Biochemist: The glutamate at the very end of this target's chain stands out, with several binder residues gathered around it. The target is an SRPBCC family protein from Emticicia, possibly just one domain.

Target: MLATQVFAMNHITKIEIVGKQPSQIYDFMFGLDKPKYMAWHPEDHAGFIIIKQTDVKRGSVFYFDERIGDFRVNHQWEVVGVIKNHKIILKAIYKVPVYLFLTFDKTLNGTMVTHDLQIGNQHKSDGIKDWFIKKFIFTLSRQNALTKHAIEEFKNLEKLIE

Starting nanobody: QVQLVESGGGLVQAGGSLRLSCAASGFTFSKNFMYWYRQAPGKEREWVAAITPRGSKTRYADSVKGRFTISRDNAKNTVYLQMNSLKPEDTAVYYCNVSLRDGGVIPKQYWGQGTQVTVSA

Modelled complex:
């Protein structure tokens, strides 16, 4: 019988940004600096540092400091994959595997942003471990706060990108 | 060479108003976000307001929201901060700021000399 595999937990939020193209959002993300990050979401964004930024984007490392409900993201993140104008894959430099997949798809009215946060070991799955994480660590309250945060910050781009 | 020159600071009674100006040169003003910061004695410099390149959107720190208004005139390369209902807590040196990737991958922040605002009780 197959051994129990560790299942990656996903939290997916989809946000439509009206009147903006995928390239505009992609370029906004790679054009960030500290003051623009603070202005992007003044309520939740507390700090931003470019540790390393490469011409090819992949291998860039950013420090983000933000509050999301009762938990705080204050880690370095490495860009481990890009598809120009379409996808950015960030890996947290952290004790456990955490990936953020940002996907930008053209829609009739603008761009659909898919904010996909994956937590845990993606090539091993354990239903009991995943259940425990959802119940005690990445609770429903924290998941709802993340949804609210993702919607607010990406909706802000309708007004911040001109 | 990037230059930012603030003016319009001064001494004002609580409840009063001041309008700050920042004349900018040495970069493409109309393509960049512009910012106001302030620094009270013994404190770190803090963000106050932001405005988009064409001026269509503004953002404010909670402490000034509803009292301060940032604006810009791209024909004059000037950004403004209208400060109303001033409080003693608003006493600080106010700085104009821009962040540019002017030849490198890493953005560099540029600051003016600052203008002193003093609000007396």
């Amino acid at each position: 019988m197959l051994a129990t595999q560790v299942f990656a937990m996903n939290h997916i939020t989809k946000i439509e940004i009206v009147g903006k193209q995928p390239s505009q959002i992609y370029d906004f993300m790679f054009g960030l600096d500290k003051p623009k990050y603070m202005a992007w979401h003044p309520e939740d964004h507390a700090g931003f540092i470019i540790i390393k930024q490469t011409d090819v984007k992949r291998g860039s490392v950013f420090y983000f400091d933000e509050r999301i409900g009762d938990f705080r993201v204050n880690h370095q993140w490495e860009v481990v994959g890009v598809i120009k104008n379409h996808k950015i894959i960030l890996k947290a430099i952290y004790k456990v595997p955490v990936y953020l997949f940002l996907t930008f798809d053209k829609t009739l009215n603008g761009t659909m942003v898919t904010h996909d946060l994956q937590i845990g070991n993606q090539h091993k799955s354990d239903g009991i471990k995943d259940w425990f994480i959802k119940k005690f660590i990445f609770t429903l309250s924290r998941q709802n706060a993340l949804t609210k945060h993702a919607i607010e910050e990406f909706k802000n781009l309708e007004k911040l990108i001109e | 060479q990037v230059q930012l020159v603030e003016s319009g600071g001064g001494l004002v009674q609580a409840g009063g108003s001041l309008r700050l100006s920042c004349a900018a040169s040495g970069f493409t003003f109309s393509k960049n976000f512009m910012y106001w910061y302030r620094q009270a004695p013994g404190k770190e410099r803090e963000w106050v307001a932001a405005i988009t390149p064409r001026g269509s959107k503004t953002r404010y720190a909670d402490s000034v929201k509803g009292r301060f208004t940032i604006s810009r005139d791209n024909a004059k390369n000037t950004v403004y901060l209208q400060m109303n209902s001033l409080k003693p807590e608003d006493t600080a040196v106010y700085y104009c700021n821009v962040s540019l990737r002017d030849g490198g991958v890493i953005p560099k922040q540029y600051w003016g000399q600052g203008t002193q605002v003093t609000v007396s009780a």

Structural biologist: That is Glu162, numbering each chain sequentially rather than by an antibody scheme. The binder's CDR2 meets it, while CDR1, CDR3 and the framework reach other parts of the site. All structures and binding outcomes here are computed, and none has been measured.

Biochemist: Each candidate is compared with the incumbent, the best design so far. Does S56D/R59K retain less affinity than the starting design?

Structural biologist: In CDR2, Ser56 hydrogen-bonds to the target's Glu162, and Arg59 rests on its Pro42 and Leu160. The pair is predicted to retain far less, and no reliable pose emerges. Aspartate may repel Glu162, but the two edits cannot be separated.

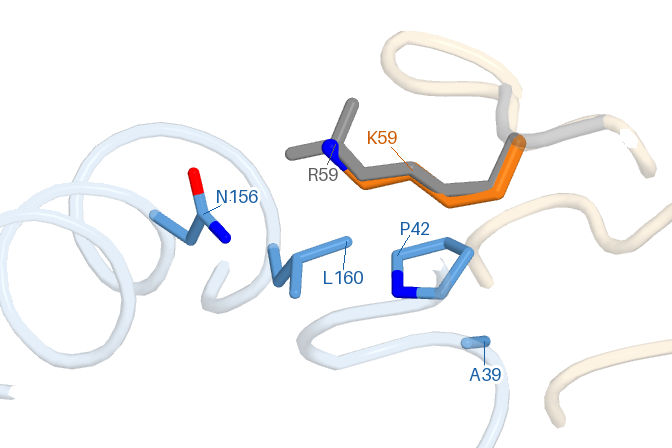
R59K laid onto the earlier pose near target Ala39, Pro42 and Leu160, with the old side chain gray, the new orange and target residues blue. Dashes in these pictures mark polar contacts in a single prediction; the text follows the consensus of the predictions, so the two can differ.

Biochemist: How would you characterise S99Y?

Structural biologist: Ser99, in CDR3, hydrogen-bonds to the target's Asp33 and lies against Asp33 and Pro35. The prediction is strongly unfavourable, with no dependable placement. Tyrosine keeps a hydroxyl, but on a large ring that probably cannot fit where serine does.

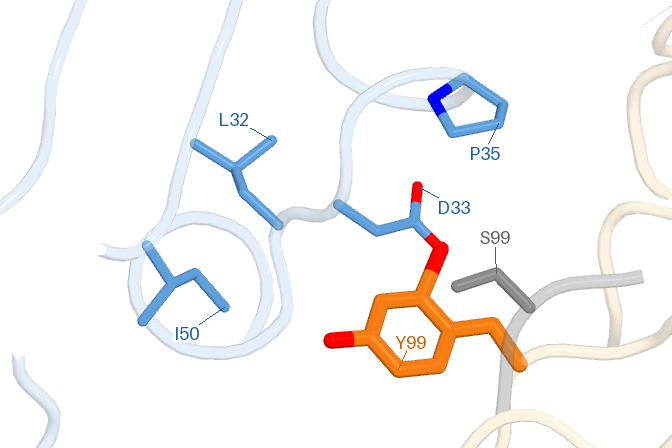
S99Y beside target Leu32, Asp33, Pro35 and Ile50.

Biochemist: How does binding shift, if at all, with Y35R/K57S?

Structural biologist: CDR1's Tyr35 packs against the target's Pro35 and Lys36 and hydrogen-bonds to the Lys36 backbone; CDR2's Lys57 touches target Lys159. Predicted binding shifts sharply downward, and the pose becomes uncertain. Replacing a ring with a positive charge beside Lys36 could be costly, though Ser57 may contribute.

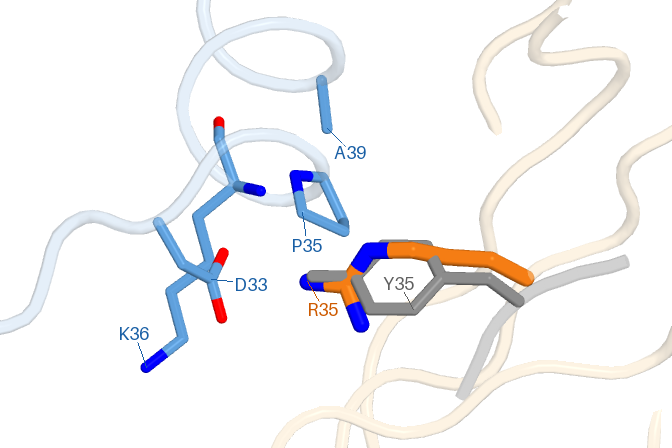
Y35R near target Asp33, Pro35, Lys36 and Ala39.

Biochemist: Is Y35K on its own deleterious?

Structural biologist: It replaces that same ring and hydroxyl at the target's Pro35 and Lys36. Yes, the model finds it severely deleterious and settles on no pose. A flexible, charged chain is presumably a poor substitute for a flat face against proline.

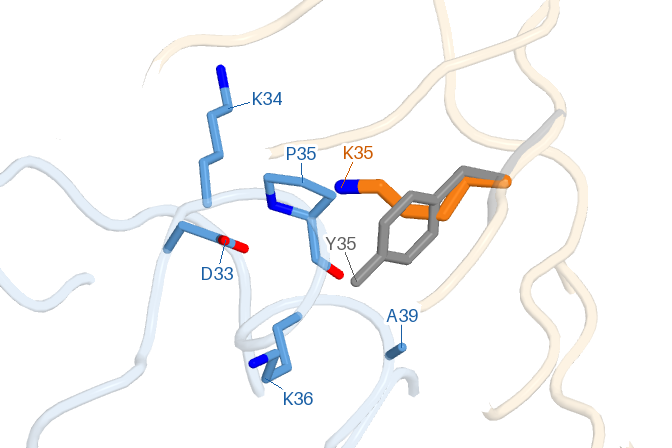
Y35K laid onto the earlier pose near target Asp33, Pro35 and Lys36.

Biochemist: What is the expected outcome of I106Y?

Structural biologist: Ile106, in CDR3, makes a nonpolar contact with Ile50 on a target strand. Expect greatly diminished binding. No convincing complex forms in the model, perhaps because the longer, rigid tyrosine cannot sit where the compact isoleucine does.

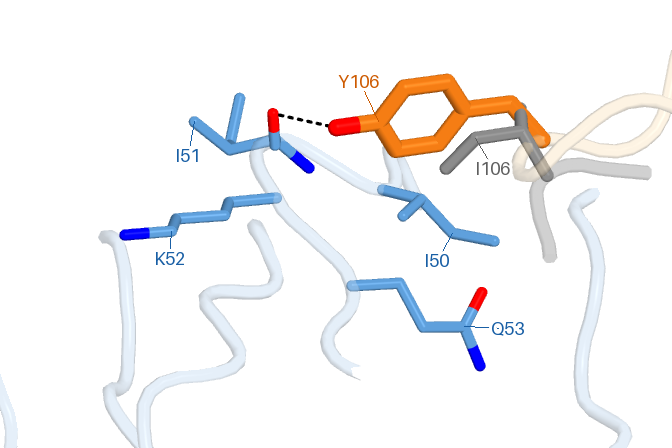
I106Y beside target Ile50, Ile51, Lys52 and Gln53.

Biochemist: Does R59T retain less affinity than the incumbent?

Structural biologist: The binder's Arg59 lies across the target's Pro42 and Leu160. No, the variant is predicted to hold more, and becomes the incumbent. Thr59 contacts target Ala39 instead. The framework's Tyr37 and Trp47 gain contact with target Pro35, and Lys57 with target Leu160, although Ser99 loses its packing against Asp33. Removing the long arginine may let the binder settle closer to the helix bearing Pro35 and Ala39.

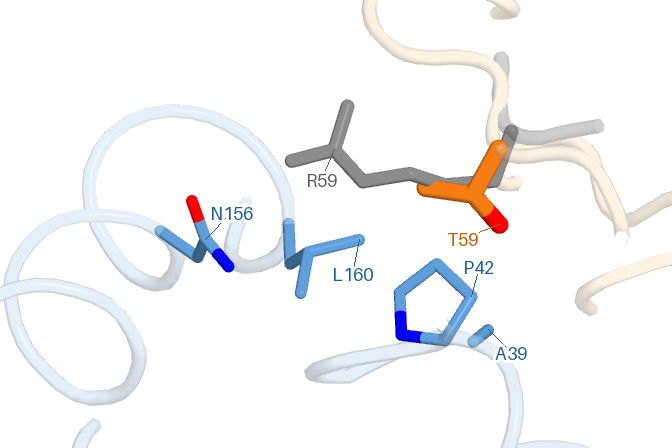
R59T near target Ala39, Pro42, Asn156 and Leu160.

Biochemist: With Thr59 carried forward, characterise P53E/S99G.

Structural biologist: CDR2's Pro53 only grazes the target's Glu162, and Ser99 still hydrogen-bonds to its Asp33. The computed effect is very unfavourable, leaving no trustworthy pose. Glutamate brings a like charge toward Glu162 and glycine removes a hydroxyl; either could be responsible.

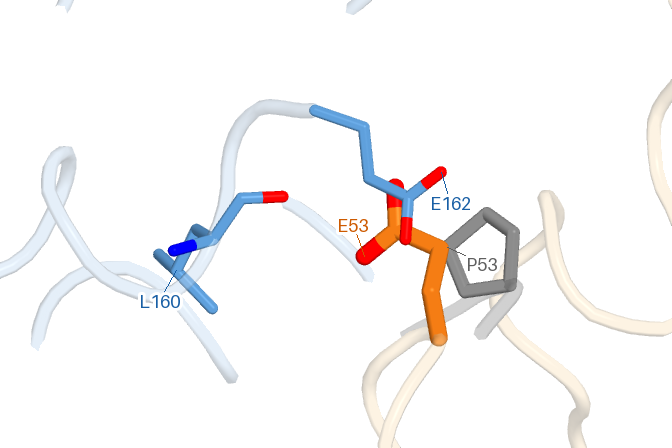
P53E near target Leu160 and Glu162.

Biochemist: Which way, if either, does binding shift with R54Y/Q109M?

Structural biologist: CDR2's Arg54 packs against the target's Glu162, hydrogen-bonding through its own backbone and also to that residue's backbone. CDR3's Gln109 touches target Pro35. Modelled binding shifts far downward. Tyr54 keeps the packing and its own backbone bond, and Met109 still meets Pro35, but the bond to the Glu162 backbone goes, as does Ser56's packing there. Losing a positive charge near Glu162 may matter, though neither edit is isolated.

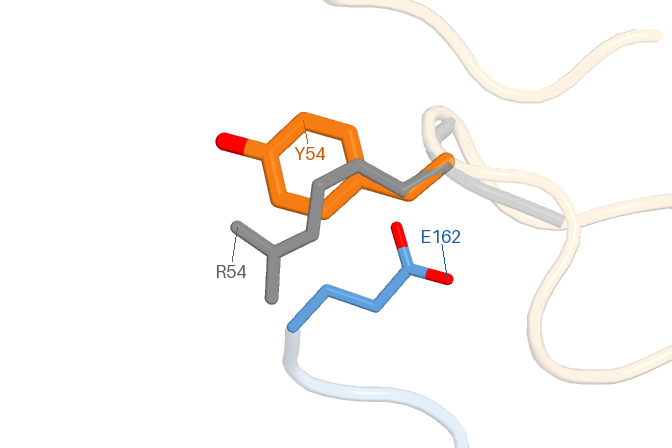
R54Y beside target Glu162.

Biochemist: Is Y35F/P53V deleterious?

Structural biologist: Tyr35 offers its ring to the target's Pro35 and Lys36 and its hydroxyl to the Lys36 backbone, while Pro53 just brushes Glu162. Yes, markedly so in the prediction. Phe35 preserves the packing without the hydrogen bond, and Trp47 loses target Pro35. Val53 gains packing and a backbone bond with Glu162. The missing hydroxyl is a plausible cause, but so is losing proline's restraint on the loop.

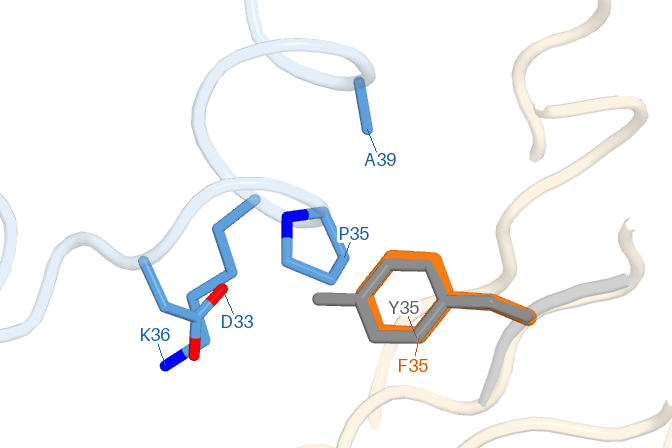
Y35F near target Asp33, Pro35, Lys36 and Ala39.

Biochemist: What should we expect from R54H/I106L?

Structural biologist: Arg54 holds the target's Glu162, and in this incumbent Ile106 touches both its Ile50 and Gln53. The expectation is much weaker binding. His54 still packs and hydrogen-bonds with Glu162, Leu106 keeps only Ile50, and Tyr37 and Trp47 both lose target Pro35. That suggests a small shift of the whole binder, which cannot be assigned to one edit.

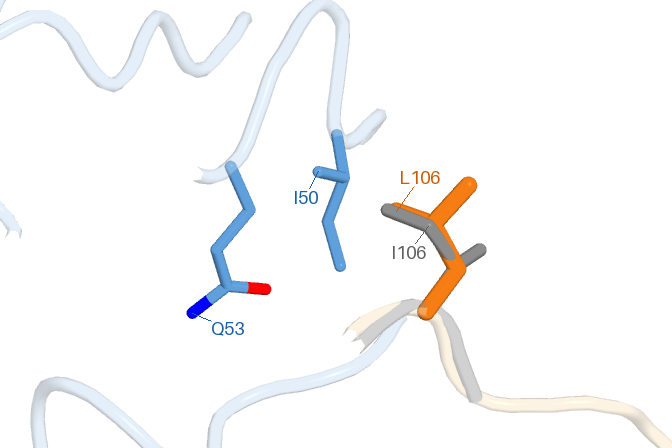
I106L beside target Ile50 and Gln53.

Biochemist: Does T59N retain less affinity?

Structural biologist: The binder's Thr59 sits against the target's Ala39. Yes, far less is predicted, and the pose is unresolved. Asparagine is similar in size but lacks threonine's branched shape and methyl group, which may suit alanine. Shortening the original arginine is apparently not sufficient.

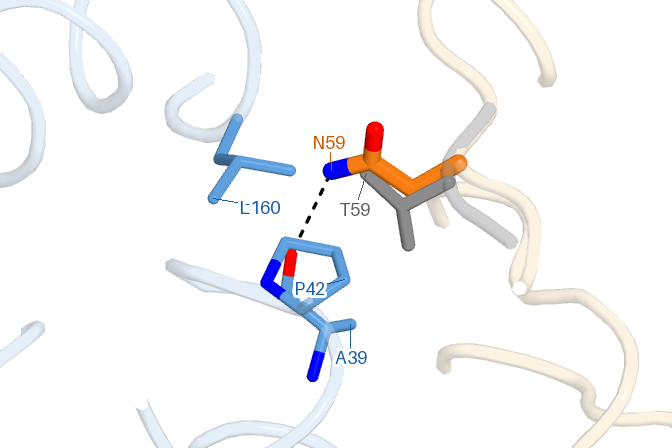
T59N near target Ala39, Pro42 and Leu160.

Biochemist: Characterise the effect of G55I.

Structural biologist: Gly55, in CDR2, hydrogen-bonds through its backbone to the target's Glu162. The predicted effect is highly unfavourable, with no credible docking. Glycine allows turn geometries that a branched residue resists, so isoleucine may distort the loop around Glu162.

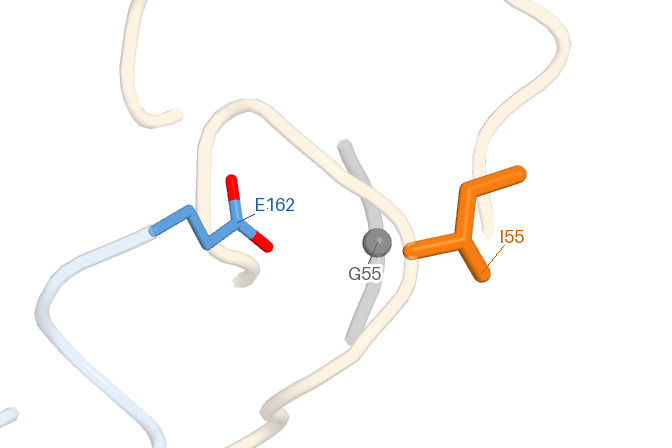
G55I laid onto the earlier pose beside target Glu162.

Biochemist: Does binding shift with R54N?

Structural biologist: Arg54 supplies packing and hydrogen bonds at the target's Glu162. Computed binding falls steeply, and no firm pose remains. This edit stands alone, so the side chain evidently matters, probably for its reach, its positive charge or both.

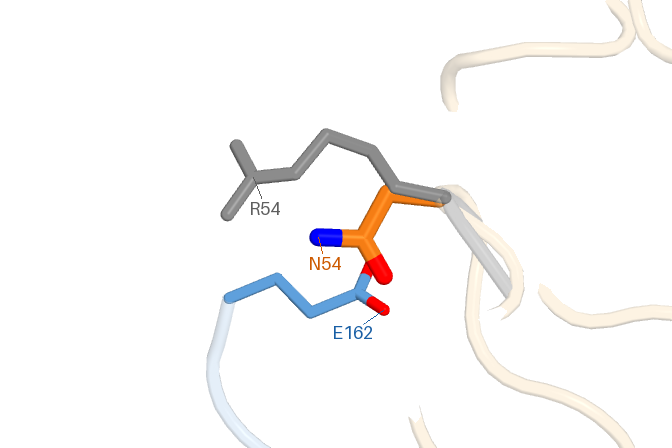
R54N laid onto the earlier pose beside target Glu162.

Biochemist: Is Y35W deleterious?

Structural biologist: Again the binder's Tyr35 is replaced, with its packing on the target's Pro35 and Lys36 and its bond to the Lys36 backbone. Yes, it is predicted to be very damaging, without a reliable pose. Tryptophan is aromatic and can donate a hydrogen bond, but is wider and places its donor differently. The site seems to need tyrosine's particular geometry.

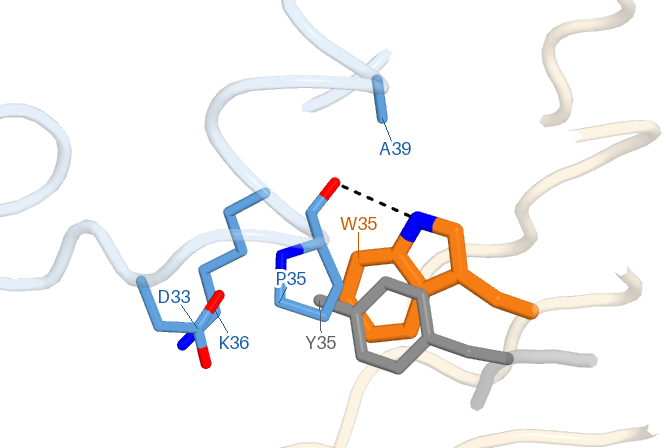
Y35W near target Asp33, Pro35, Lys36 and Ala39.

Biochemist: What is the expected outcome of T52K?

Structural biologist: CDR2's Thr52 nestles against the target's Leu160 and Glu162 and hydrogen-bonds to the latter. Binding is expected to be much diminished, and the model cannot place the binder with confidence. Lysine complements glutamate's charge, but probably overruns a space suited to a short hydroxyl-bearing residue.

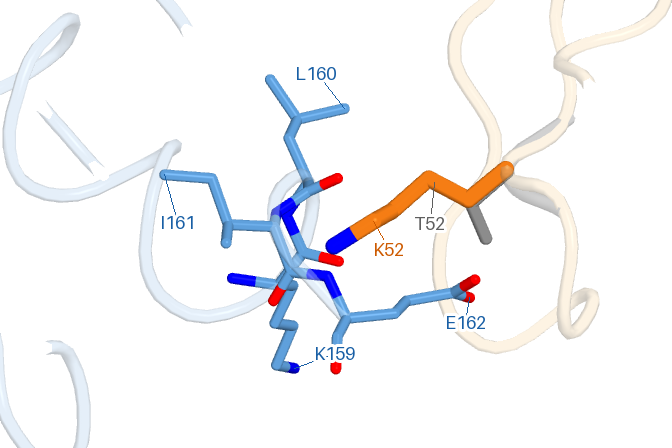
T52K laid onto the earlier pose near target Lys159, Leu160 and Glu162.

Biochemist: Does R54K/K57A retain less affinity than the incumbent?

Structural biologist: Arg54 engages the target's Glu162, and Lys57 lies along its Lys159 and Leu160. No, the prediction is that it holds more, so it becomes the incumbent. Lys54 keeps the packing and its own backbone bond to Glu162, though not the bond to that residue's backbone. Ala57 touches only Lys159. Thr59 gains a hydrogen bond to the target's Ala39 backbone, while framework Lys65 loses its salt bridge with target Glu43. Keeping a positive charge by Glu162 while removing one by Lys159 may help, but neither edit can take the credit alone.

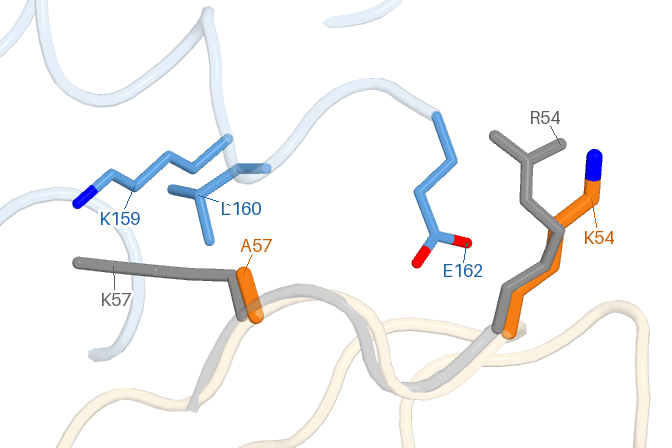
R54K and K57A near target Lys159, Leu160 and Glu162.

Biochemist: With Lys54, Ala57 and Thr59 in place, characterise T59D.

Structural biologist: Thr59 now both packs against the target's Ala39 and hydrogen-bonds to its backbone. The modelled effect is strongly unfavourable, and no stable placement is found. Aspartate lacks the hydroxyl donor and the methyl, and would probably bury a charge against a largely nonpolar patch.

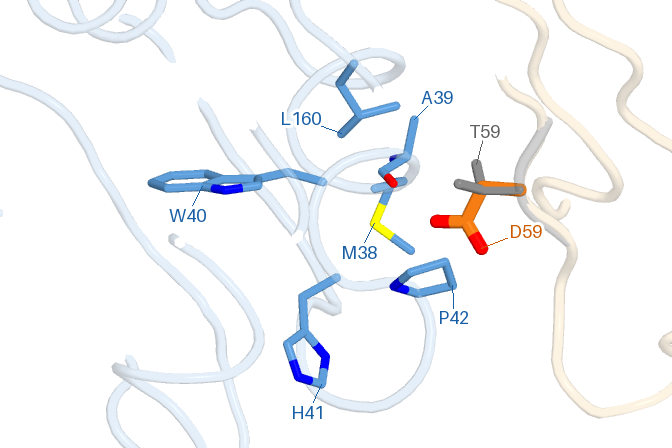
T59D laid onto the earlier pose near target Met38, Ala39, Pro42 and Leu160.

Biochemist: How does binding shift, if at all, with T52K/N97I?

Structural biologist: Thr52 still contacts the target's Leu160 and hydrogen-bonds to Glu162; CDR3's Asn97 scarcely reaches target Pro35. Predicted binding shifts far downward, with no dependable pose. T52K alone fared similarly on the previous incumbent and could account for this, so we learn little about Ile97.

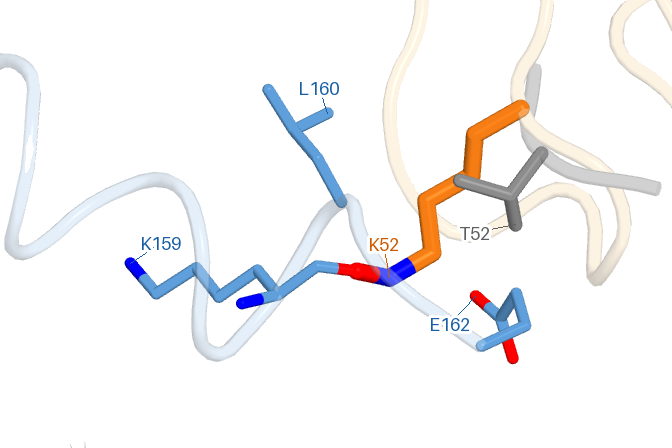
T52K near target Lys159, Leu160 and Glu162.

Biochemist: Which design comes out best overall?

Structural biologist: The one carrying R54K/K57A/R59T, all in CDR2. It is predicted to bind far better than the start, with a confidently modelled interface.

Final design: QVQLVESGGGLVQAGGSLRLSCAASGFTFSKNFMYWYRQAPGKEREWVAAITPKGSATTYADSVKGRFTISRDNAKNTVYLQMNSLKPEDTAVYYCNVSLRDGGVIPKQYWGQGTQVTVSA

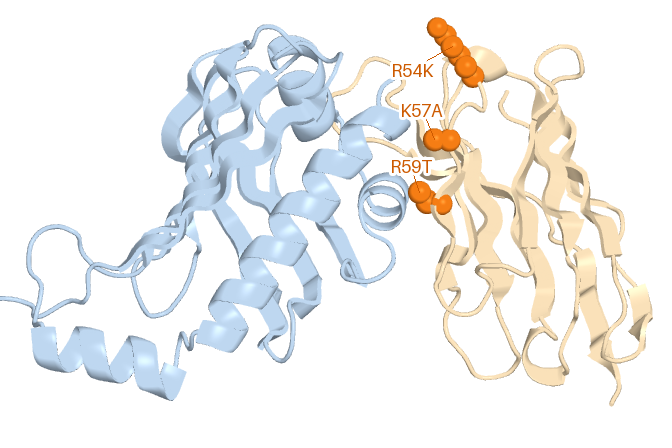
The whole final complex, with the target pale blue, the binder pale orange and side chains that differ from the start as orange spheres.

Biochemist: So what does this target want from a binder?

Structural biologist: Around the target's Glu162, the predictions favour a compact CDR2 rich in hydrogen-bond donors: Thr52, Gly55 and Ser56, with a long, positive side chain at 54. Lysine there works together with alanine at 57, facing target Lys159. At binder position 59 they favour threonine, offering a methyl and a hydroxyl to target Ala39.

On the helix bearing the target's Pro35 and Lys36, they favour tyrosine at binder position 35, flanked by the aromatic Phe33, Tyr37 and Trp47, although those three are never varied. In CDR3, they favour keeping the small Ser99 against target Asp33 and Ile106 against target Ile50. Arg101, also unvaried, hydrogen-bonds to the target's Gly31 and Leu32 backbones and to Gln53.

The predictions argue against bulkier side chains at binder positions 52, 55, 99 and 106, asparagine at 54, asparagine or aspartate at 59, and replacing Tyr35. Acids near the target's Glu162 look risky too, though they appear only in paired edits.